Biochemist: Which surface of the target, the YgiT-type zinc finger domain-containing protein from Hymenobacter, does this binder cover?

Structural biologist: A mostly greasy one. It includes the exposed edge of a strand and a neighbouring helix, both rich in leucine, with acidic residues around them. A loop near the target's N-terminus adds another leucine and an arginine.

Biochemist: Here are the two chains we start from.
Target: MSKCLTCRAGDMVAGHTTVTFTKNDRVTIFRQVPALVCDCCGDYSLSLDVTDQLLQEAKNAEQRGVQVEIVNWQIAA
Starting binder: MNPESKTDEKELRRLLRRKRREFKRYDAEAILNDENPNIIELYHYGKGGYGPLRIYIDKKDSPEEIYRKLMRIVKLLAN

Computed backbone of the complex, before any changes:
């Protein structure tokens, strides 16, 4: 268990967070993204694999032509 | 016991430094955090440049696997 780099008081704990991704004037909001979340301040970090999946889905949203989209994260099947 | 750990911190730092030119082709830089070596800070300086993404690594990944995953992410950010 590692300490939060932002507040330095909380511990990074497995959980879920909302991530807002902005690219090329498009906004995609991902709800319930798996993450390590600080139990004190709420800052988060994503794994390499989750980051990759999030960016791929943001690119798919770009192809749909939507300027703003809210997407529920699918937990891996 | 860590029989599944493949990540060598020193090797990862050397690899990321050695690959700096590859990341720069996509306006990016990847740095292993000094305080927490489980965190990679990924900077992207292209369109709408912003501060680092803090990405935690899986100790089961070798430095080369981490590099490949990071480069895929950087390419997605670059358009």
């Amino acid at each position: 268990m590692s300490k939060c780099l932002t507040c330095r008081a909380g511990d990074m704990v497995a959980g879920h967070t909302t991530v807002t991704f902005t690219k090329n004037d498009r906004v995609t909001i991902f709800r319930q993204v798996p993450a390590l979340v600080c139990d004190c301040c709420g800052d988060y970090s994503l794994s390499l694999d989750v980051t990759d999946q999030l960016l791929q889905e943001a690119k798919n949203a770009e192809q749909r032509g939507v300027q703003v989209e809210i997407v529920n994260w699918q937990i891996a099947a | 016991m860590n029989p599944e750990s493949k990540t060598d911190e020193k090797e990862l730092r050397r690899l990321l430094r050695r690959k700096r030119r590859e990341f720069k082709r996509y306006d990016a830089e990847a740095i292993l955090n000094d305080e927490n070596p489980n965190i990679i800070e990924l900077y992207h300086y292209g369109k709408g440049g912003y501060g680092p993404l803090r990405i935690y690594i899986d100790k089961k990944d070798s430095p080369e696997e981490i590099y490949r995953k990071l480069m895929r992410i950087v390419k997605l950010l670059a358009n």

Structural biologist: Everything we say about them is computed, structures and outcomes alike; no affinity has been measured, so whether any design binds is unknown. In the starting model, binder strand residue Y56 pairs backbone to backbone with target L46 and lays its side chain over L36, S45, L46 and S47. Binder I55, I66, I73, L76 and L77 cover the target helix around L48 and L55. At the rim, binder E35 forms a salt bridge with target R8, K69 with D49, and R72 with D52.

Biochemist: Start on the binder's second helix. Say we engineer I73A into it. Gain, loss, or no real change in binding?

Structural biologist: No real change, by prediction. I73 rests against target T51, D52 and L55, while A73 only grazes D52 and L55. Losing that much side chain might be expected to cost something, and the contacts don't explain why it doesn't. The substitution is not carried forward.

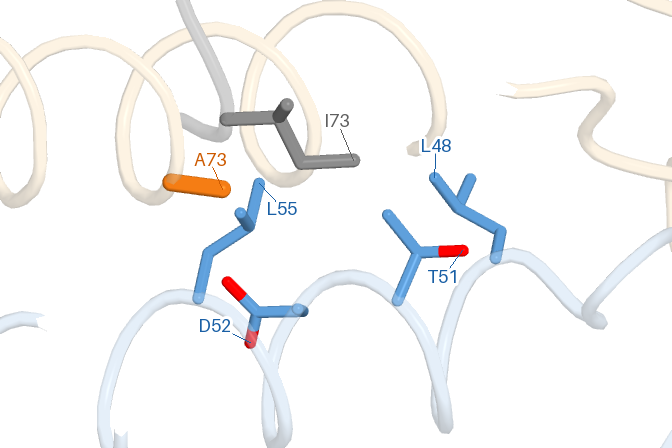
Close-up of I73A, with the old side chain in gray, the new one in orange and target residues L48, T51, D52 and L55 in blue. The close-ups each come from a single predicted structure, whose polar contacts are dashed; some don't hold up in repeat predictions, and the text doesn't count them.

Biochemist: Next, two strand substitutions together, I39Q and R54K. How would you rate the pair for the binder's binding?

Structural biologist: Beneficial, most likely. Q39 stays against target L5, as I39 does. At position 54, arginine hydrogen-bonds to target T6; lysine keeps that bond and adds a salt bridge with D43, contact with S45 and backbone pairing with L46. The new charge pairing with D43 may be what helps, but the pair can't be split. Both substitutions enter the working design.

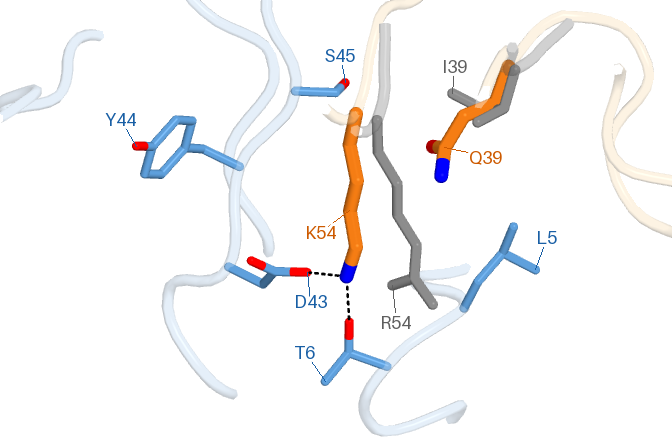
Close-up of R54K and I39Q, with target residues L5, T6, D43, Y44 and S45.

Biochemist: Now the loop just before that strand. Does binding to the target get worse or better with N36D?

Structural biologist: Most likely neither. N36 sits against target L5. D36 stays there and gains a hydrogen bond to S2, while binder Q39 picks up one to S45. Those extra polar contacts bring no predicted benefit, perhaps because they replace contacts with water. The working design keeps N36.

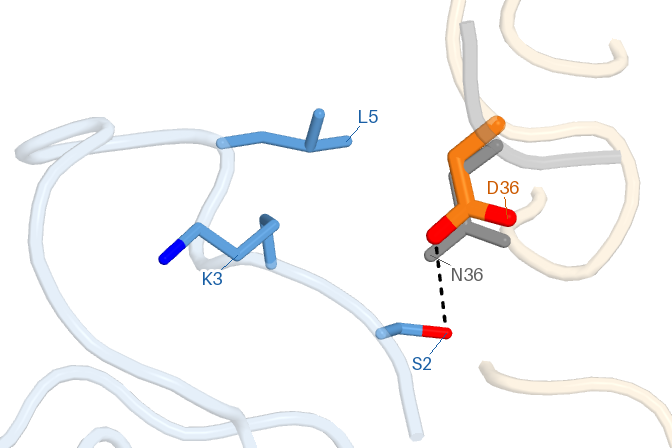
Close-up of N36D, with target residues S2, K3 and L5.

Biochemist: Assume E4P and Y56F are introduced together. Is binding predicted to drop?

Structural biologist: No, it's predicted to stay level. Position 4 has no steady contact with the target before or after. F56 keeps everything Y56 has: L36, S45, L46 and S47 under the ring, and the backbone pairing with L46. The two differ only by a hydroxyl, which has no recorded bond to the target. Neither substitution is kept.

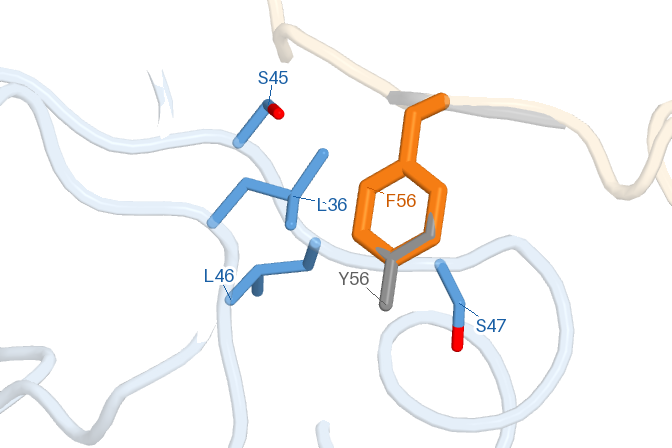
Close-up of Y56F, with target residues L36, S45, L46 and S47.

Biochemist: Do Y50R and I73V, as a pair, compromise recognition of the target?

Structural biologist: No, predicted recognition is unaffected. Y50, in a binder loop, lies against target F21; R50 only brushes T20, F21 and T22. V73 holds on to T51, D52 and L55, just as isoleucine does, probably because it is also a branched, greasy side chain. The working design stays as it is.

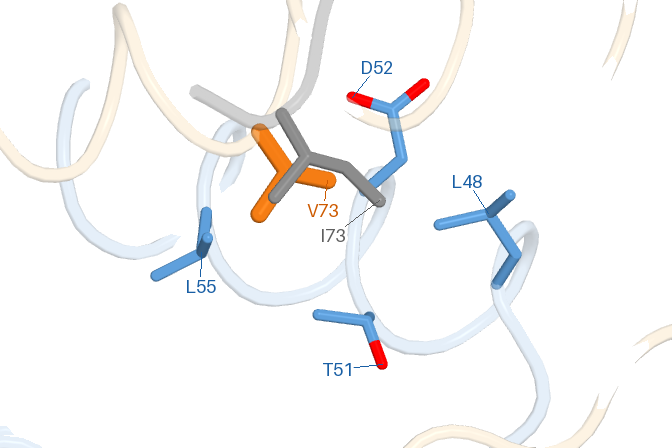
Close-up of I73V, with target residues L48, T51, D52 and L55.

Biochemist: Try Y56F by itself, then. Gain, loss, or no real change?

Structural biologist: No real change is predicted. Without E4P alongside, the picture is the same: phenylalanine covers the same four target residues and keeps the backbone pairing with L46. The ring seems to matter here more than its hydroxyl. Tyrosine stays in the working design.

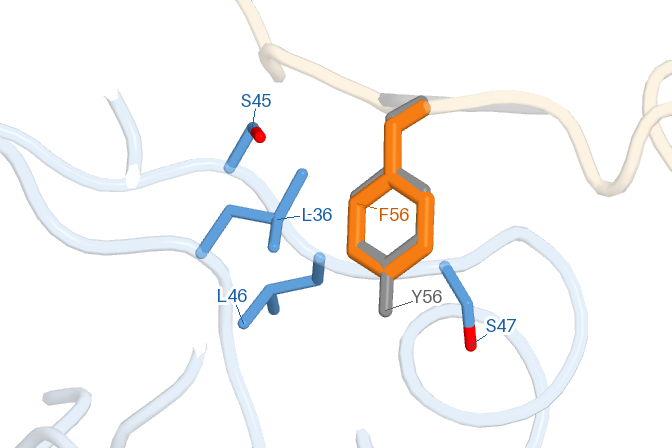
Close-up of Y56F on its own, with target residues L36, S45, L46 and S47.

Biochemist: Two greasy-for-greasy swaps next, I55L on the strand and L77M near the end of the helix. Rate them together.

Structural biologist: Beneficial, most likely. Binder I55 touches target L48; L55 reaches T51 as well. M77 still covers the target's own L55, and its backbone now hydrogen-bonds to K23. Binder Y50 also gains contact with K23, though I66 loses its hold on L48. The flexible, apolar replacements may simply fit this leucine-rich surface better, but we can't say which one earns the gain. Both are carried forward.

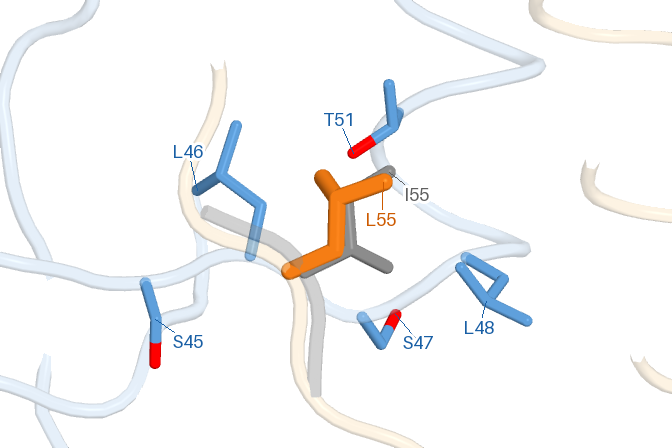
Close-up of I55L, with target residues S45, L46, S47, L48 and T51.

Biochemist: What about E41P with L55A, both in the binder? Is binding predicted to get worse or better?

Structural biologist: Far worse, most likely. The prediction no longer settles on one way of docking the binder, so there are no dependable new contacts to compare. Beforehand, E41 only grazes target L5, while binder L55 covers L48 and T51. Alanine offers much less greasy surface there, and that may contribute, but proline in a strand could also do harm. The working design keeps E41 and L55.

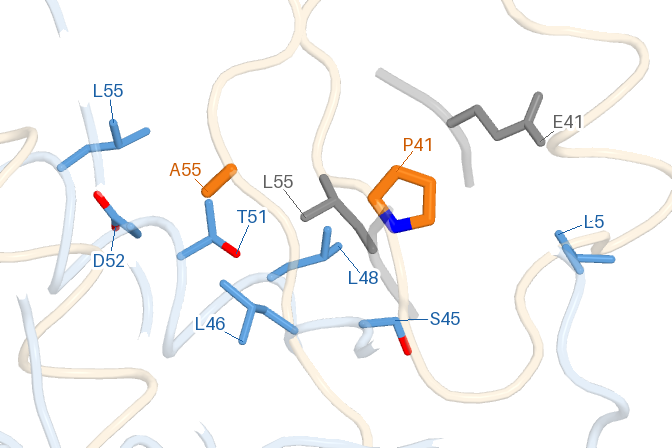
Close-up of L55A and E41P, the variant laid onto the earlier design's pose, with target residues L5, S45, L46, L48, T51, D52 and L55.

Biochemist: Assume Y50H and Y56G go in together. Does predicted binding drop?

Structural biologist: Yes, it's predicted to drop. In the working design, Y50 now lies against target F21, K23 and L55; H50 has no steady contact. G56 keeps backbone pairing with L46 and adds L48, but it has no side chain to cover L36, S45 or S47. The lost aromatic surface is a likely cause, though the pair doesn't show which position matters more. Neither is kept.

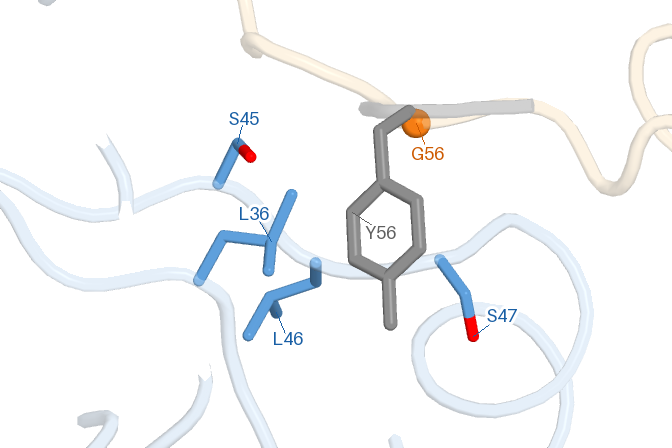
Close-up of Y56G, with target residues L36, S45, L46 and S47.

Biochemist: Back to position 39, with Q39L alone. Does it compromise recognition of the target?

Structural biologist: No, recognition is predicted to improve. The contacts don't explain it well: Q39 sits against target L5, whereas L39 only skims L5 and S45. Nearby, E35 gains contact with L5 as N33 loses it. An apolar side chain may suit the spot beside L5 better than a polar amide. The working design now carries L39.

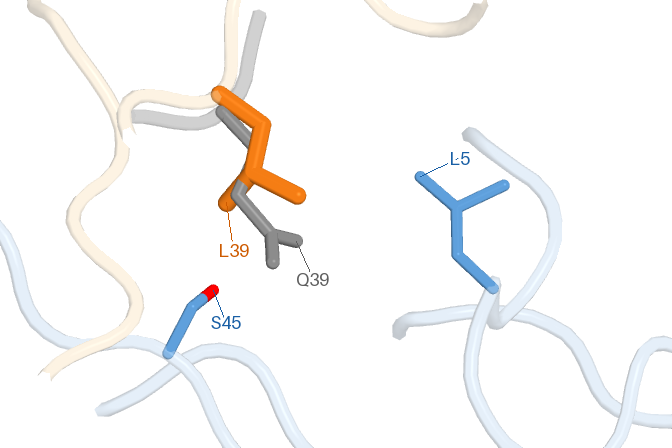
Close-up of Q39L, with target residues L5 and S45.

Biochemist: Say we engineer L55M and Y56A into the binder strand. Gain, loss, or no real change?

Structural biologist: Loss, by prediction. M55 still covers target L48 and T51, so little changes there. A56 keeps the backbone pairing with L46 but gives up the side-chain cover over L36, S45, L46 and S47. That makes the missing ring the likelier culprit, without clearing methionine. Both substitutions are dropped.

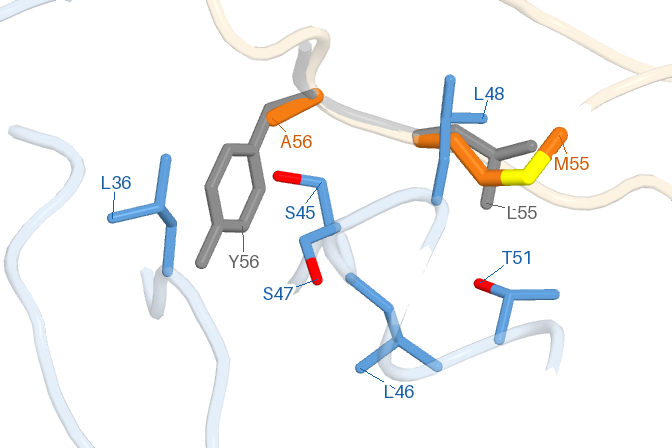
Close-up of Y56A and L55M, with target residues L36, S45, L46, S47, L48 and T51.

Biochemist: How do you rate E35R combined with L55M?

Structural biologist: Harmful, most likely. E35 has a salt bridge with target R8; R35 still touches L5 but puts a second positive charge close to R8. M55 again keeps L48 and T51, while binder K54 loses its hydrogen bond to T6. Repulsion between like charges is a plausible reason, though methionine is part of this pair too. The working design keeps E35 and L55.

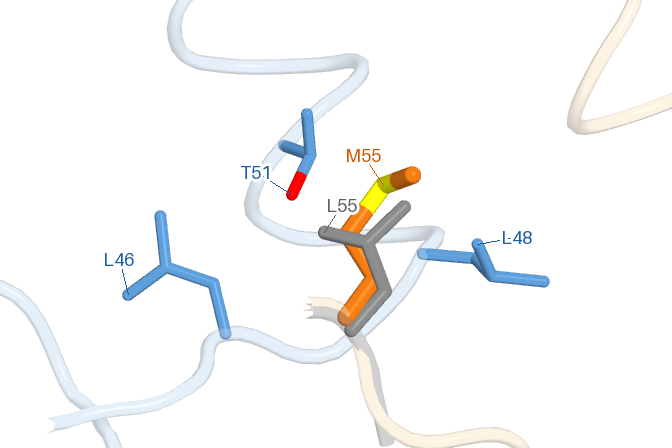
Close-up of L55M, with target residues L46, L48 and T51.

Biochemist: And L55V with Y56E: is binding to the target predicted to be worse or better?

Structural biologist: Worse, most likely. V55 holds target L48 but loses T51. E56 makes a hydrogen bond to S45 and pairs through its backbone with L46 and L48, yet no longer covers S47. A charged side chain is probably a poor match for the greasy surface around L36 and L46, whatever the shorter valine adds to the loss. Neither goes forward.

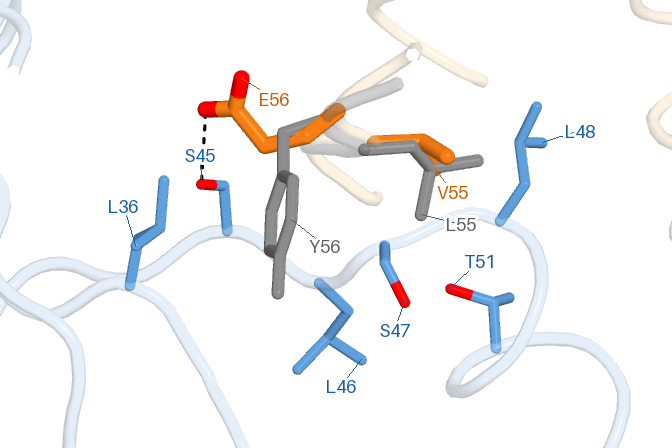
Close-up of Y56E and L55V, with target residues L36, S45, L46, S47, L48 and T51.

Biochemist: Assume L53V and I66Y are introduced. Is binding predicted to drop?

Structural biologist: Yes, predicted to drop. L53 merely grazes target F21 and T51, and V53 has no steady contact. On the helix, I66 sits firmly against L48, but Y66 hardly meets it. K54 also loses its hydrogen bond to T6. Tyrosine may be too bulky for the place isoleucine fills, though L53V can't be ruled out. The working design is unchanged.

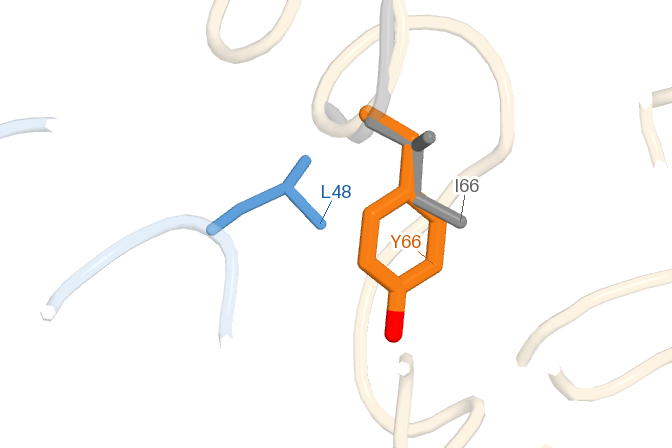
Close-up of I66Y, with target residue L48.

Biochemist: The working design has changed since we looked at Y56F. Does that substitution compromise recognition now?

Structural biologist: No, recognition is again predicted to be unaffected. F56 covers L36, S45, L46 and S47 and keeps the backbone pairing with L46, even with the newer neighbours in place. This fits the idea that the aromatic ring does the work. Y56 stays.

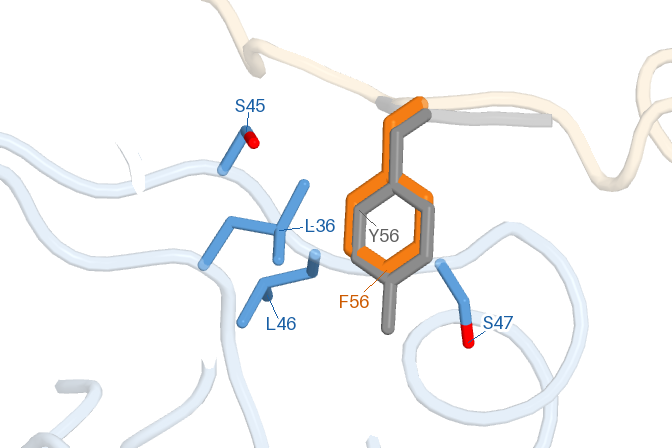
Close-up of Y56F in the updated working design, with target residues L36, S45, L46 and S47.

Biochemist: Two loop substitutions now, N33G and Y50H. Gain, loss, or no real change in binding?

Structural biologist: Loss, by prediction. N33 only skims target L5, and G33 doesn't touch the target steadily. Y50 gives up F21, K23 and L55, leaving H50 with a glancing contact at T22. Histidine's smaller, more polar ring may cover this patch less well, but the glycine could play a part. Both are left out.

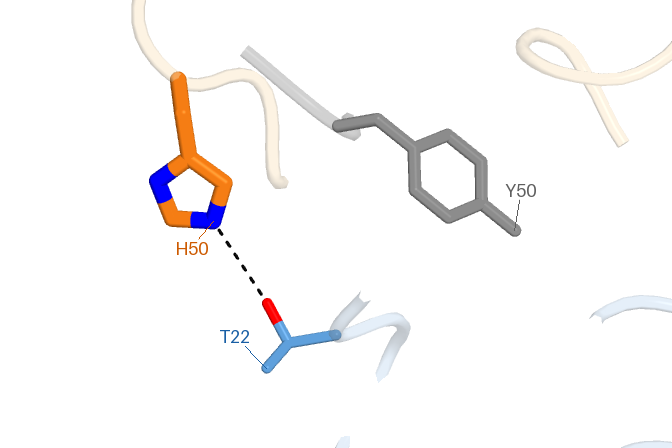
Close-up of Y50H, the old binder laid onto the new pose, with target residue T22.

Biochemist: Finally, rate K54V together with L76P.

Structural biologist: Very harmful, most likely. K54 has its salt bridge with target D43, its hydrogen bond to T6 and backbone pairing with L46; V54 keeps only a backbone hydrogen bond, to S45. L76 covers L55 and Q56, whereas P76 has just a backbone hydrogen bond to K23. Valine cannot replace lysine's charge, and proline tends to disrupt helices, so either could be to blame. Neither is kept.

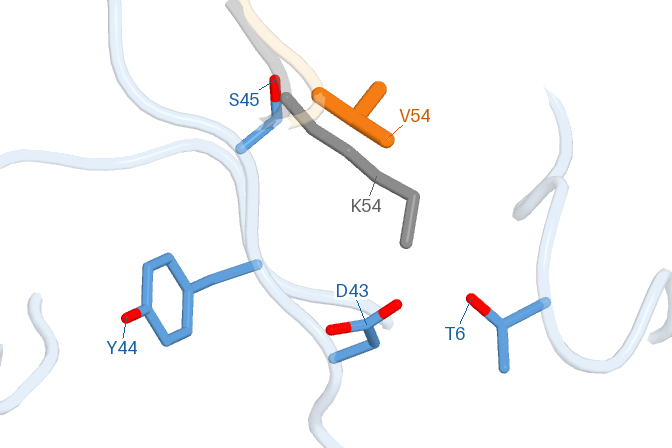
Close-up of K54V, with target residues T6, D43, Y44 and S45.

Biochemist: So which design ends up best?

Structural biologist: The working design as it stands, with I39L, R54K, I55L and L77M relative to the start. It is predicted to be far better than the starting binder.
Final binder: MNPESKTDEKELRRLLRRKRREFKRYDAEAILNDENPNLIELYHYGKGGYGPLKLYIDKKDSPEEIYRKLMRIVKLMAN

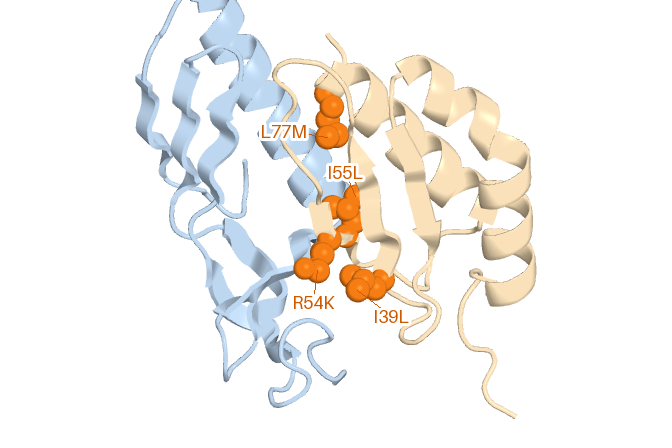
The whole final complex, target in pale blue and binder in pale orange, with the side chains that differ from the start shown as orange spheres.

Biochemist: What does this target want from a binder, then?

Structural biologist: The predictions favor greasy cover over its leucines, framed by matched charges. The clearest lesson is at position 56: the strand edge around L36 and L46 wants an aromatic ring, and tyrosine and phenylalanine serve equally well. Glycine, alanine and glutamate there all appear in losing pairs. Position 55 favors leucine against target L48 and T51; alanine, valine and methionine fare badly, but always with a partner.

Position 54 favors lysine, facing D43 and T6, and position 35 favors glutamate, facing R8. An arginine at 35 is best avoided, though the evidence comes from a pair. K69 and R72 face D49 and D52 sensibly, but remain untested. At position 39, leucine is preferred to glutamine, with no direct comparison to isoleucine.

On the helix, keep isoleucine at 66 and leucine at 76, with proline a risk in the latter. Position 73 is forgiving: alanine and valine both hold level. Position 50 looks best as tyrosine; histidine sits in two losing pairs, although arginine was tolerated in an earlier working design. Above all, avoid stripping greasy side chains from the centre, and don't count on an extra polar contact at the rim to improve binding.